# A nanobody against the helical surface of an HPt domain

A glycine, with no side chain to fill the space above it, interrupts a helical surface rich in leucines and acidic residues. This site belongs to the target, an HPt domain-containing protein from Paracoccaceae, and the binder was a nanobody.

Target sequence: MNVMQHSDIIARKIAEIRPRFLAELSVRLDRFDVLRDQIDTVADPGPLLDELMQGAHRNSGLAATLGFHELGQLSHRAELAIRDHRATARPRPTSDLLDLIDDLLGEMALILQD

Starting nanobody: QVQLVESGGGSVQAGGSLRLSCAASGSISSIRYMAWFRQAPGKGREGVAVIKRNGSYADAVKGRFTISQDNAKNTLYLQMNSLKPEDTAMYYCAASPSYPSSNFDKMQLLMDYWGQGTQVTVSS

Structure prediction before any mutation:
């Protein structure tokens, strides 16, 4: 039985997780793009914002572990900002909220450029 | 493919005004947003203004520059008032089918299409 060092075990797990995370991130970005476009035209963007919030939450799970620290920060900030907005009686997101969502989508796109 | 052609550059004394135009042609239905960038001699290219829902501007040009567009003519404009020698630069129009980031440095990396630039020179 081969005894592996802790650093080798961690590197192997990252190598297994990273491709899956990036593949899922790509699919999520495609979906986020659709949601973002629809927010501008629908009467009630609430359900679209809820889906964005859920996807942003999923970004956060492994972002820091995989070294995507800005993605993790933007995802967390977007999640909280959407939650706070949804707690108000206002159906339309503010320009600040939309800018934050756009920043998140931009960071996802930058990570997937290669 | 999208082609962008800038015009309206030139020389002006400090305090003057210029209006830049950027005509877009080709597969323009795929463009999600357009922006203006500039590059001064010996410096990196930096963002100036972007039009998304409303105009957004770099701090150095706020209150002096106005970005606008004419969808019927597929043309982006930059109205530059109260020009300063520090505004001297090559001005570039850029377009992206991607996301309208609020960070100009990220936005520059996401721009697929660039014009050739138009020179603006502001003398003291």
């Amino acid at each position: 039985m081969n005894v592996m060092q802790h650093s080798d075990i961690i590197a192997r797990k990252i190598a297994e997780i990273r491709p899956r995370f990036l593949a899922e991130l790509s699919v999520r970005l495609d979906r986020f793009d659709v949601l973002r476009d629809q927010i501008d035209t629908v009467a009630d963007p609430g359900p679209l914002l809820d889906e964005l919030m859920q996807g942003a939450h999923r970004n956060s799970g492994l972002a820091a572990t995989l070294g995507f620290h800005e993605l993790g920060q933007l995802s967390h900030r977007a999640e909280l900002a959407i939650r706070d907005h949804r707690a108000t009686a206002r159906p339309r997101p503010t320009s600040d909220l939309l800018d934050l969502i756009d920043d998140l989508l931009g960071e996802m796109a930058l990570i997937l450029q290669d | 493919q999208v082609q962008l052609v800038e015009s309206g550059g030139g020389s002006v004394q400090a305090g003057g005004s210029l209006r830049l135009s950027c005509a877009a042609s080709g597969s323009i239905s795929s463009i999600r947003y357009m922006a203006w960038f500039r590059q001064a001699p010996g410096k990196g290219r930096e963002g100036v203004a972007v039009i998304k829902r409303n105009g957004s501007y770099a701090d150095a040009v706020k209150g002096r520059f106005t970005i606008s567009q004419d969808n019927a003519k597929n043309t982006l404009y930059l109205q530059m008032n109260s020009l300063k020698p520090e505004d001297t630069a090559m001005y570039y129009c850029a377009a992206s089918p991607s996301y309208p980031s609020s960070n100009f440095d990220k936005m520059q990396l996401l721009m697929d299409y660039w014009g050739q630039g138009t020179q603006v020179t502001v003398s003291s």

All structures and outcomes here were computed, and remain plausible predictions untested by experiment. Numbering runs sequentially along each chain, without an antibody scheme, and substitutions always refer to the binder.

Initially, the binder's CDR3 loop placed Leu110 over that glycine, target Gly106, and Tyr99 against target Leu105. Binder Arg32 in CDR1, Lys52 and Arg53 in CDR2, and Lys106 in CDR3 formed salt bridges with the surrounding acids. Each design was made from, and compared with, the running best.

## CDR3 and the surface around target Gly106

The variant combining Arg32Pro, Ser98Asn, Tyr99Ala and Leu110Phe was thought to leave the binder less able to bind. It had no reliable placement on the target. Proline could not reproduce the salt bridges to target Asp33 and Asp37, alanine removed the ring lying against target Leu105, and phenylalanine enlarged the group over target Gly106. Any of these could have contributed.

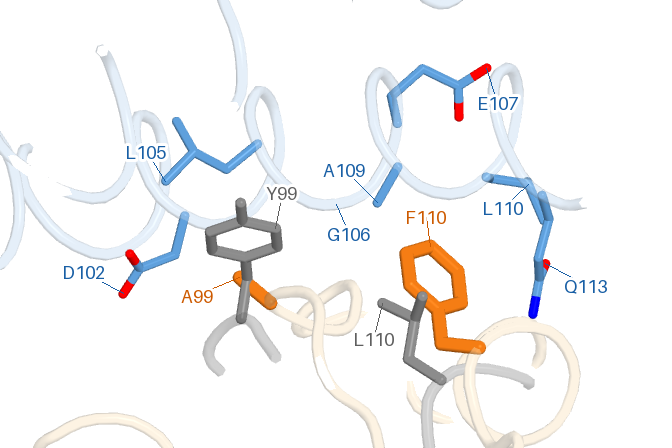
Tyr99Ala and Leu110Phe near target Leu105, Gly106 and Ala109, with old side chains gray, new ones orange and target residues blue. Here and below, any dashes link polar atoms that lie close in one sampled model; a bond that most other predictions lack is treated as absent in the text.

With Leu110Ile alone, predicted binding went down. The leucine had nestled against target Gly106, Ala109 and Leu110, whereas the variant could not be docked with confidence. Isoleucine is similarly hydrophobic but branches nearer the backbone, suggesting that this patch was sensitive to shape.

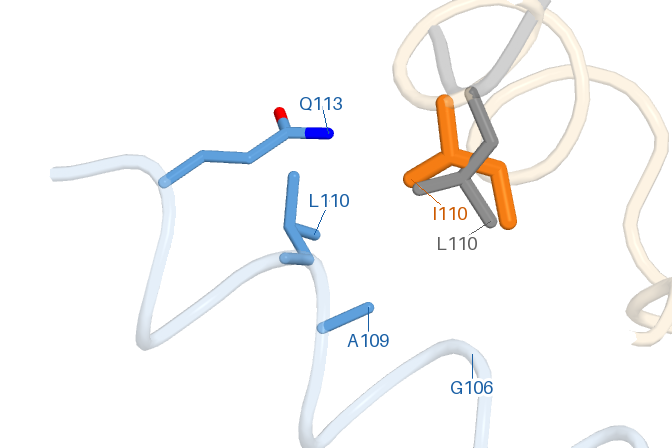
Leu110Ile beside target Gly106, Ala109, Leu110 and Gln113.

Were Arg32Tyr, Ser101Phe, Lys106Asn and Leu110Thr adopted, the target was expected to be held more weakly. The binding arrangement became uncertain. The substitutions removed the charges facing target Asp33, Asp37, Glu70 and Glu107, a hydroxyl bonded to target Asp103, and the leucine covering target Gly106, so no single cause could be assigned.

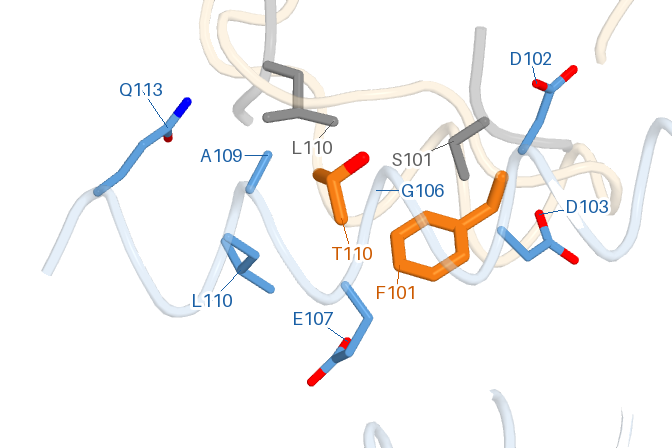
Ser101Phe and Leu110Thr near target Asp103, Gly106 and Ala109.

Pro100Met gave a large gain in predicted affinity and became the running best. Proline had only grazed target Asp102, and methionine made similarly light contact with target Asp102, Asp103 and Gly106. Elsewhere, binder Tyr33 gained a hydrogen bond to target Asp102, Arg53 exchanged target Asp40 for Asp99 and Asp102, and binder Leu109 lost its backbone bond to target Gln113. Removing proline's backbone constraint may have let the loops settle differently.

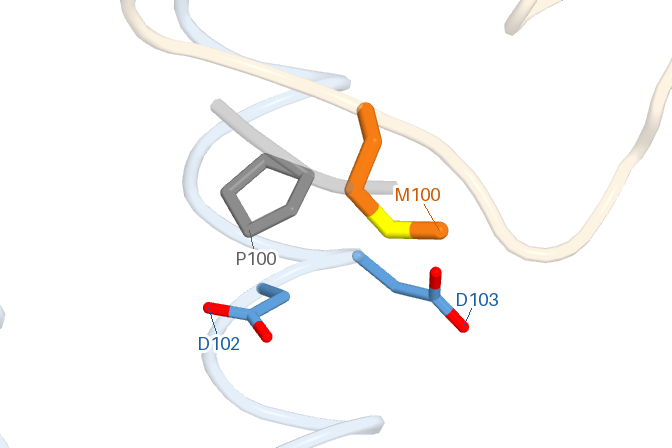
Pro100Met beside target Asp102 and Asp103.

## The loops facing target Asp99, Asp102 and Asp103

Computed affinity following Arg32Lys, Arg53Gly, Ser102Ile and Leu110Ala turned out far lower. The binder shifted, although its Lys32 kept the salt bridge to target Asp37. Glycine gave up the bridges to target Asp99 and Asp102, isoleucine lost serine's hydrogen bonds to target Asp103, and alanine merely brushed the patch that leucine had covered.

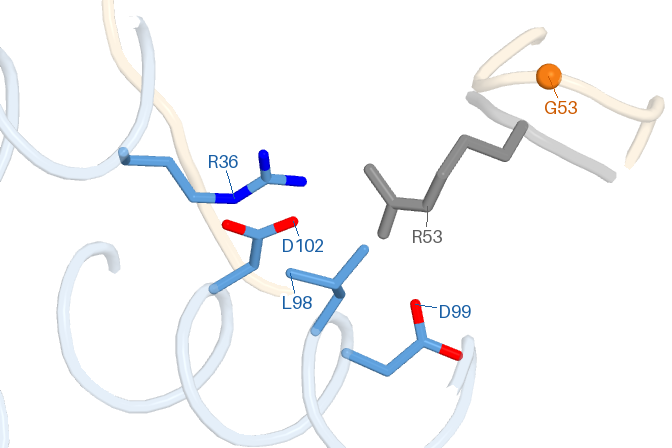
Arg53Gly near target Arg36, Leu98, Asp99 and Asp102.

Arg53Gly by itself was thought to leave the binder about as able to bind. The arginine's salt bridges and its contact with target Leu98 vanished, but so did its proximity to the like-charged target Arg36, and binder Lys52 picked up target Asp102. These effects may have cancelled. Arg53Gly alone therefore could not explain the preceding loss.

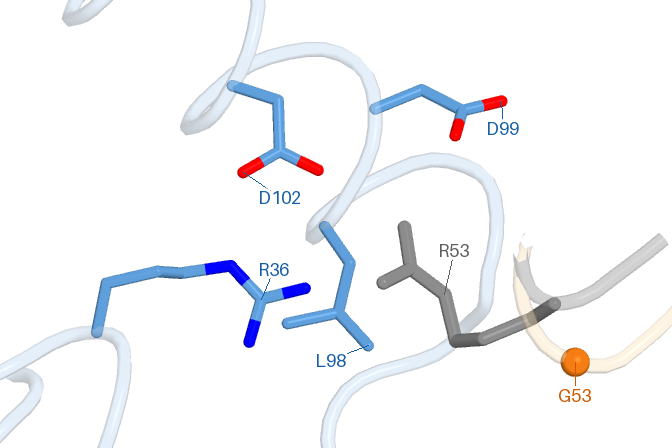
Arg53Gly on its own, with target Arg36, Leu98, Asp99 and Asp102.

Under Lys52Ala, Met100Gly, Ser101Gly and Asn103Asp, predicted binding roughly stayed put, and the Pro100Met design remained the running best. Alanine lost the bridge to target Asp99, while both glycines and the new aspartate touched the target only lightly. That methionine could be dropped here suggested its earlier benefit owed more to the removal of proline.

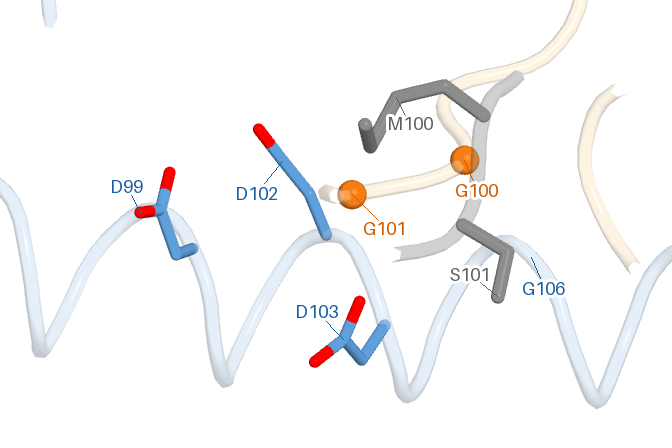
Met100Gly and Ser101Gly near target Asp99, Asp102, Asp103 and Gly106.

Adopting Arg53Lys, Met100Tyr, Ser102Thr and Leu110Tyr was expected to weaken the hold on the target greatly. No dependable complex emerged. Lysine preserved a charge and threonine a hydroxyl, but both tyrosines introduced rings where the earlier residues had met target Gly106. Crowding was a possible, unconfirmed explanation.

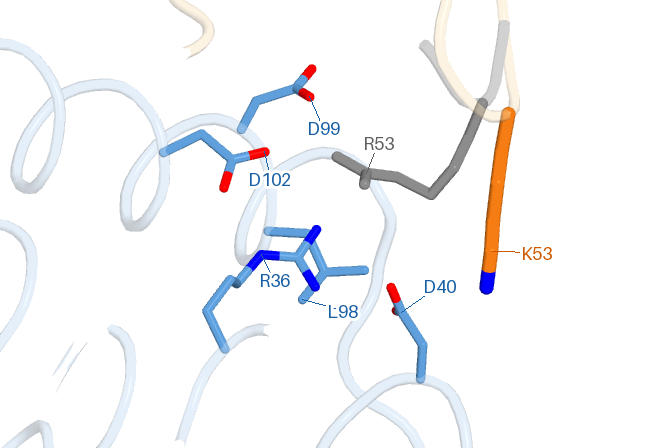
Arg53Lys near target Arg36, Asp40, Asp99 and Asp102.

## The contacts of binder Tyr99 and the adjoining acids

The design with Arg53Ile, Tyr99Phe, Leu109Ser and Leu110Gln showed a large loss of predicted affinity. Its position on the target was unresolved. Binder Tyr99 had lain against target Leu29, Asp33, Leu105 and Ala109, and phenylalanine retained the ring. Making both leucines polar, where they had met target Leu110, seemed a likelier cause, though it was not isolated.

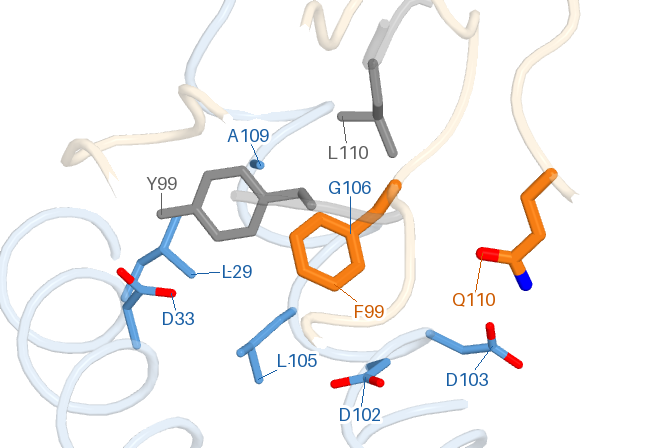
Tyr99Phe and Leu110Gln near target Leu29, Leu105, Gly106 and Ala109.

After Arg32Ser, Arg53Leu, Tyr99His and Ser102Gly, modelled affinity came out much lower. The binder moved, and neither its Ser32 nor its Leu53 held a lasting contact. Histidine kept only target Leu29 among the tyrosine's partners, and glycine lost the bonds to target Asp103. Electrostatic attraction and nonpolar packing had apparently eroded together.

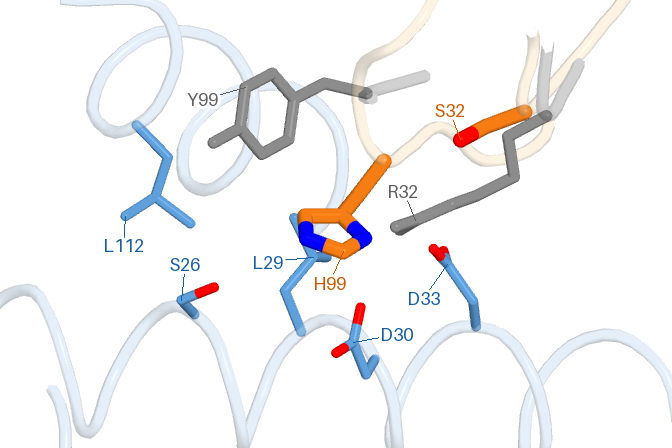
Tyr99His and Arg32Ser near target Leu29, Asp30 and Asp33, with the old binder superimposed on the new pose.

The Ser101Gly variant was thought to bind about as well as the running best. Serine had only skimmed target Asp103, whereas glycine formed a backbone-to-backbone hydrogen bond with target Asp102. However, binder Ser102 lost its backbone bond to target Asp103, and Tyr99 traded target Leu29 and Ala109 for Arg36, in an apparently even exchange.

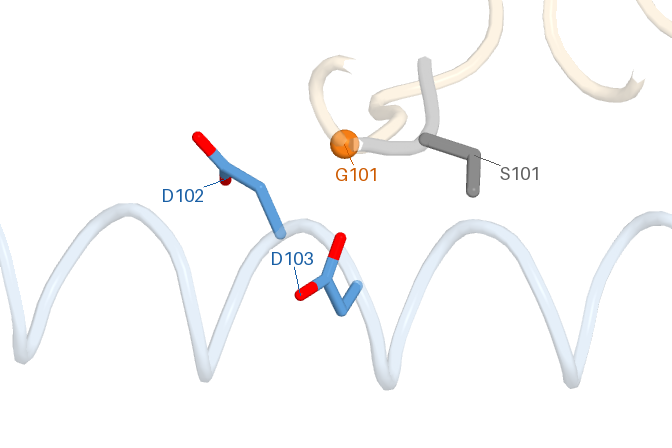
Ser101Gly beside target Asp102 and Asp103.

With Lys52Thr, Arg53Tyr, Met100Gly and Gln108Arg, computed binding stayed essentially level. Threonine gave up the bridge to target Asp99, while tyrosine lay along target Arg36, Ser95, Leu98 and Asp99, hydrogen bonding to Arg36 and Asp99. Glycine made only light contact and arginine none that persisted. Neutral contacts seemed able to replace charged ones in CDR2.

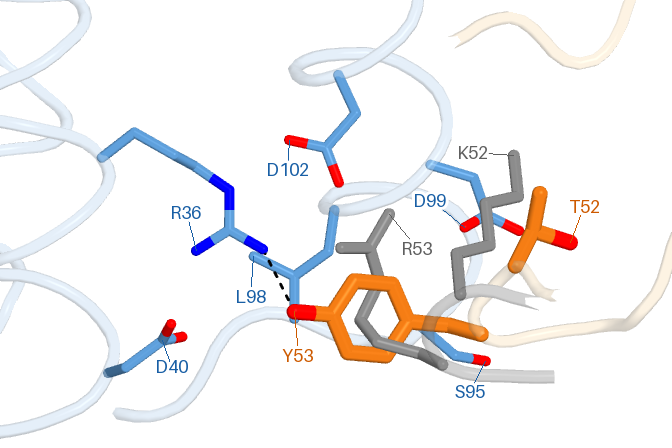
Arg53Tyr and Lys52Thr near target Arg36, Ser95, Leu98 and Asp99, with the old binder superimposed on the new pose.

Should Arg32Tyr be adopted alone, the target was predicted to be held far more weakly. Arginine had paired with target Asp37, and with tyrosine no credible docking remained. A neutral ring cannot supply that charge, so this bridge appeared much less dispensable than those of CDR2.

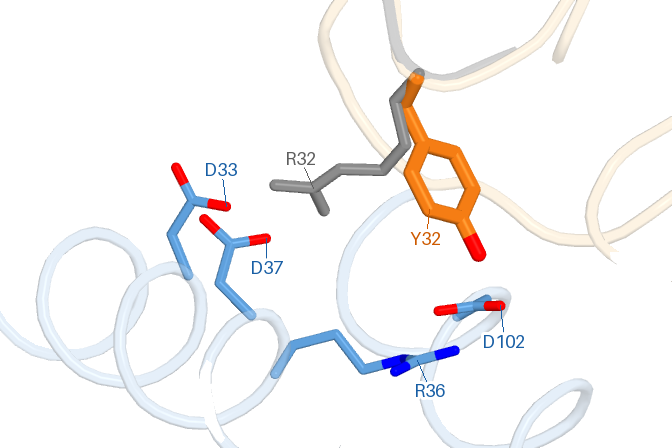
Arg32Tyr near target Asp33, Arg36 and Asp37, with the variant superimposed on the earlier design's pose.

Together, Arg53Gly, Gly55Ile, Ser98Arg and Ser101Gly brought a gain in predicted affinity, and all were carried into the new running best. Binder Arg98 reached target Ala109, where serine had made no steady contact, and Gly101 again bonded to the backbone of target Asp102. Binder Tyr99 gained a hydrogen bond to target Asp37, while Gly53 and Ile55 had no lasting partners. Both glycine substitutions had been about neutral alone, which pointed to Arg98, Ile55 or a combined effect.

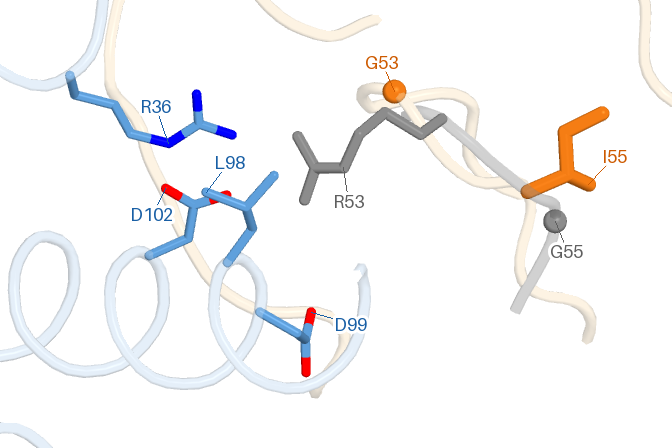
Arg53Gly and Gly55Ile near target Arg36, Leu98, Asp99 and Asp102.

## CDR1, CDR2 and CDR3 along the target helices

Predicted affinity following Tyr33Glu, Asn54Ser, Gly101Tyr and Ser102Arg turned out far lower. Glutamate replaced a hydrogen bond to target Asp102 with a like-charge approach, and serine lost the bond to target Ser95. Binder Tyr101 gained bonds to target Glu107, and Arg102 bridged target Asp99 and Asp103, but the backbone bond to target Asp102 disappeared and binder Tyr99 left target Asp37 and Leu105. The new contacts apparently failed to compensate.

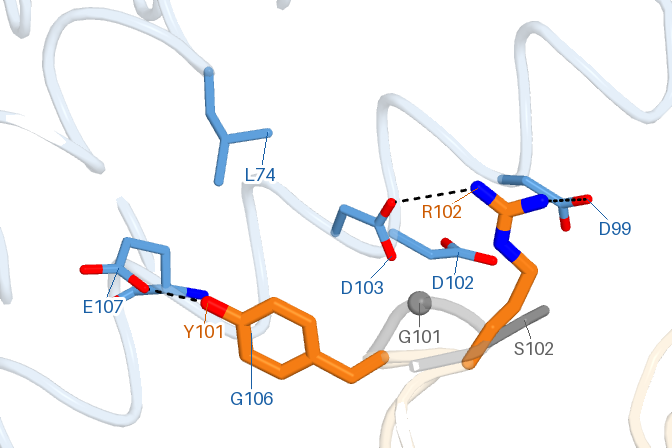
Gly101Tyr and Ser102Arg near target Asp99, Asp102, Asp103 and Glu107.

Leu110Lys was thought to leave the binder much less able to bind. Leucine's packing against target Gly106, Ala109 and Leu110 gave way to an indeterminate complex. Despite the acids nearby, this patch is nonpolar, and lysine probably matched neither its shape nor its chemistry.

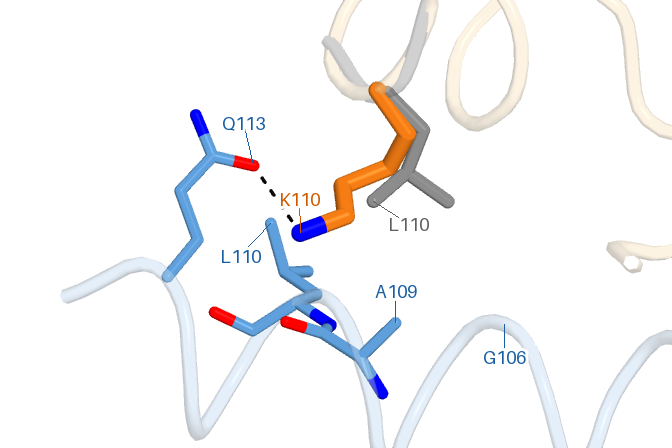
Leu110Lys beside target Gly106, Ala109, Leu110 and Gln113.

On making Ser102Ala, predicted binding scarcely moved, and serine was retained. Its hydrogen bonds, by then directed to target Asp99, were replaced by a backbone bond to target Asp103, while binder Lys52 and Lys106 lost salt bridges. The hydroxyl thus seemed optional when the residue stayed small.

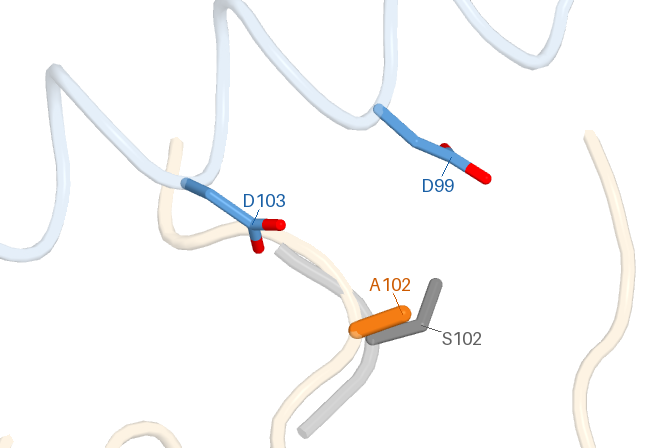
Ser102Ala beside target Asp99 and Asp103.

With Tyr33Arg adopted, the target was expected to be held more tightly, and this design became the running best. A hydrogen bond to target Asp102 gave way to a salt bridge with target Asp99. Binder Lys52 lost its bridges to both acids, while Asn54 settled against target Asp99. Position 33 may simply have been better placed to present a positive charge, consistent with the unfavorable approach of glutamate there.

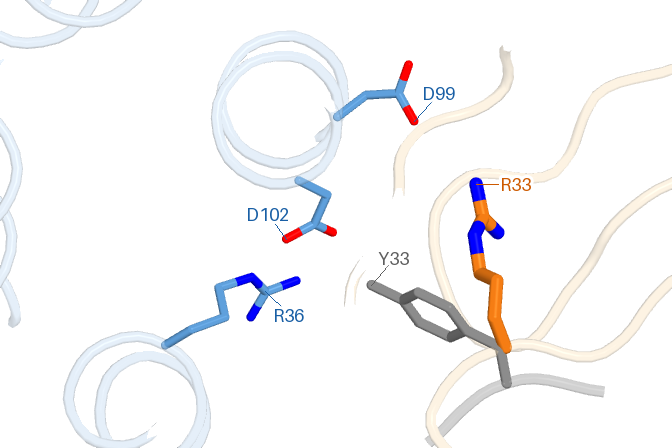
Tyr33Arg near target Arg36, Asp99 and Asp102.

The variant carrying Arg32Lys, Asn54Arg, Ile55Gly and Asn103Asp showed a loss of predicted affinity. Lysine kept the bridge to target Asp37, but binder Arg54 only grazed target Ser95, where asparagine had rested against Ser95 and Asp99. Neither Gly55 nor the binder's new Asp103 held a contact. Binder Arg33 moved from target Asp99 to Asp102, close to the like-charged Arg36, and this rearrangement may have contributed.

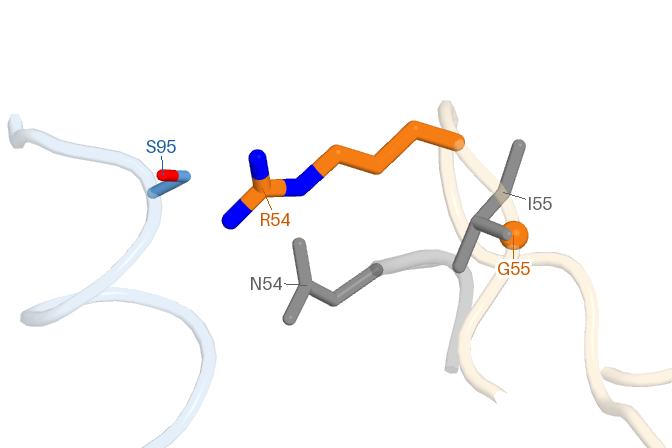
Asn54Arg and Ile55Gly near target Ser95, with the old binder superimposed on the new pose.

## What the target wants from a binder

The best design overall carried Tyr33Arg, Arg53Gly, Gly55Ile, Ser98Arg, Pro100Met and Ser101Gly. Its interface was modelled with confidence, and its predicted binding far exceeded that of the starting nanobody.

Final nanobody: QVQLVESGGGSVQAGGSLRLSCAASGSISSIRRMAWFRQAPGKGREGVAVIKGNISYADAVKGRFTISQDNAKNTLYLQMNSLKPEDTAMYYCAASPRYMGSNFDKMQLLMDYWGQGTQVTVSS

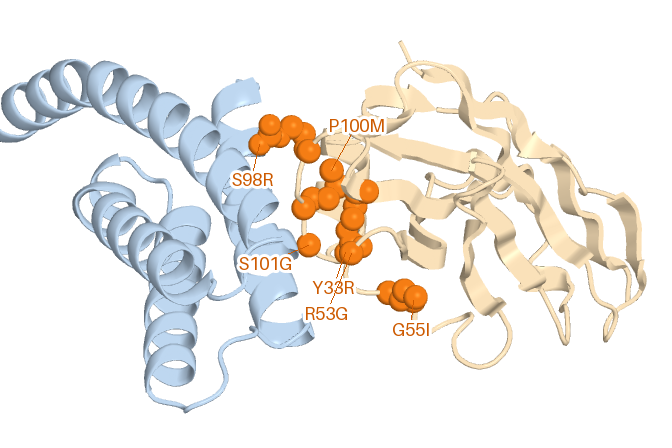
The whole final complex, with the target pale blue, the binder pale orange and side chains differing from the start as orange spheres.

The predictions favored a closely fitted nonpolar contact surrounded by well-placed positive charges. Binder Leu110 covered target Gly106, Ala109 and Leu110, with binder Leu109 alongside. Binder Tyr99 lay against target Arg36 and Leu105 and hydrogen bonded to Asp37, although it was never varied alone.

Among the charges, the clearest support was for binder Arg32 facing target Asp37 and binder Arg33 facing target Asp99. Binder Arg98 paired with target Asp33, and binder Lys106 with target Glu70 and Glu107, but their individual contributions were not isolated. The charges at binder positions 52 and 53 appeared expendable. In CDR3, the predictions favored methionine or glycine at position 100 and accepted small residues at 101 and 102.

They argued against proline at binder position 100, tyrosine at 32 and, more tentatively, an acid at 33 or bulk at 101 and 102. Most consistently, they disfavored replacing binder Leu110, where even isoleucine lowered predicted binding.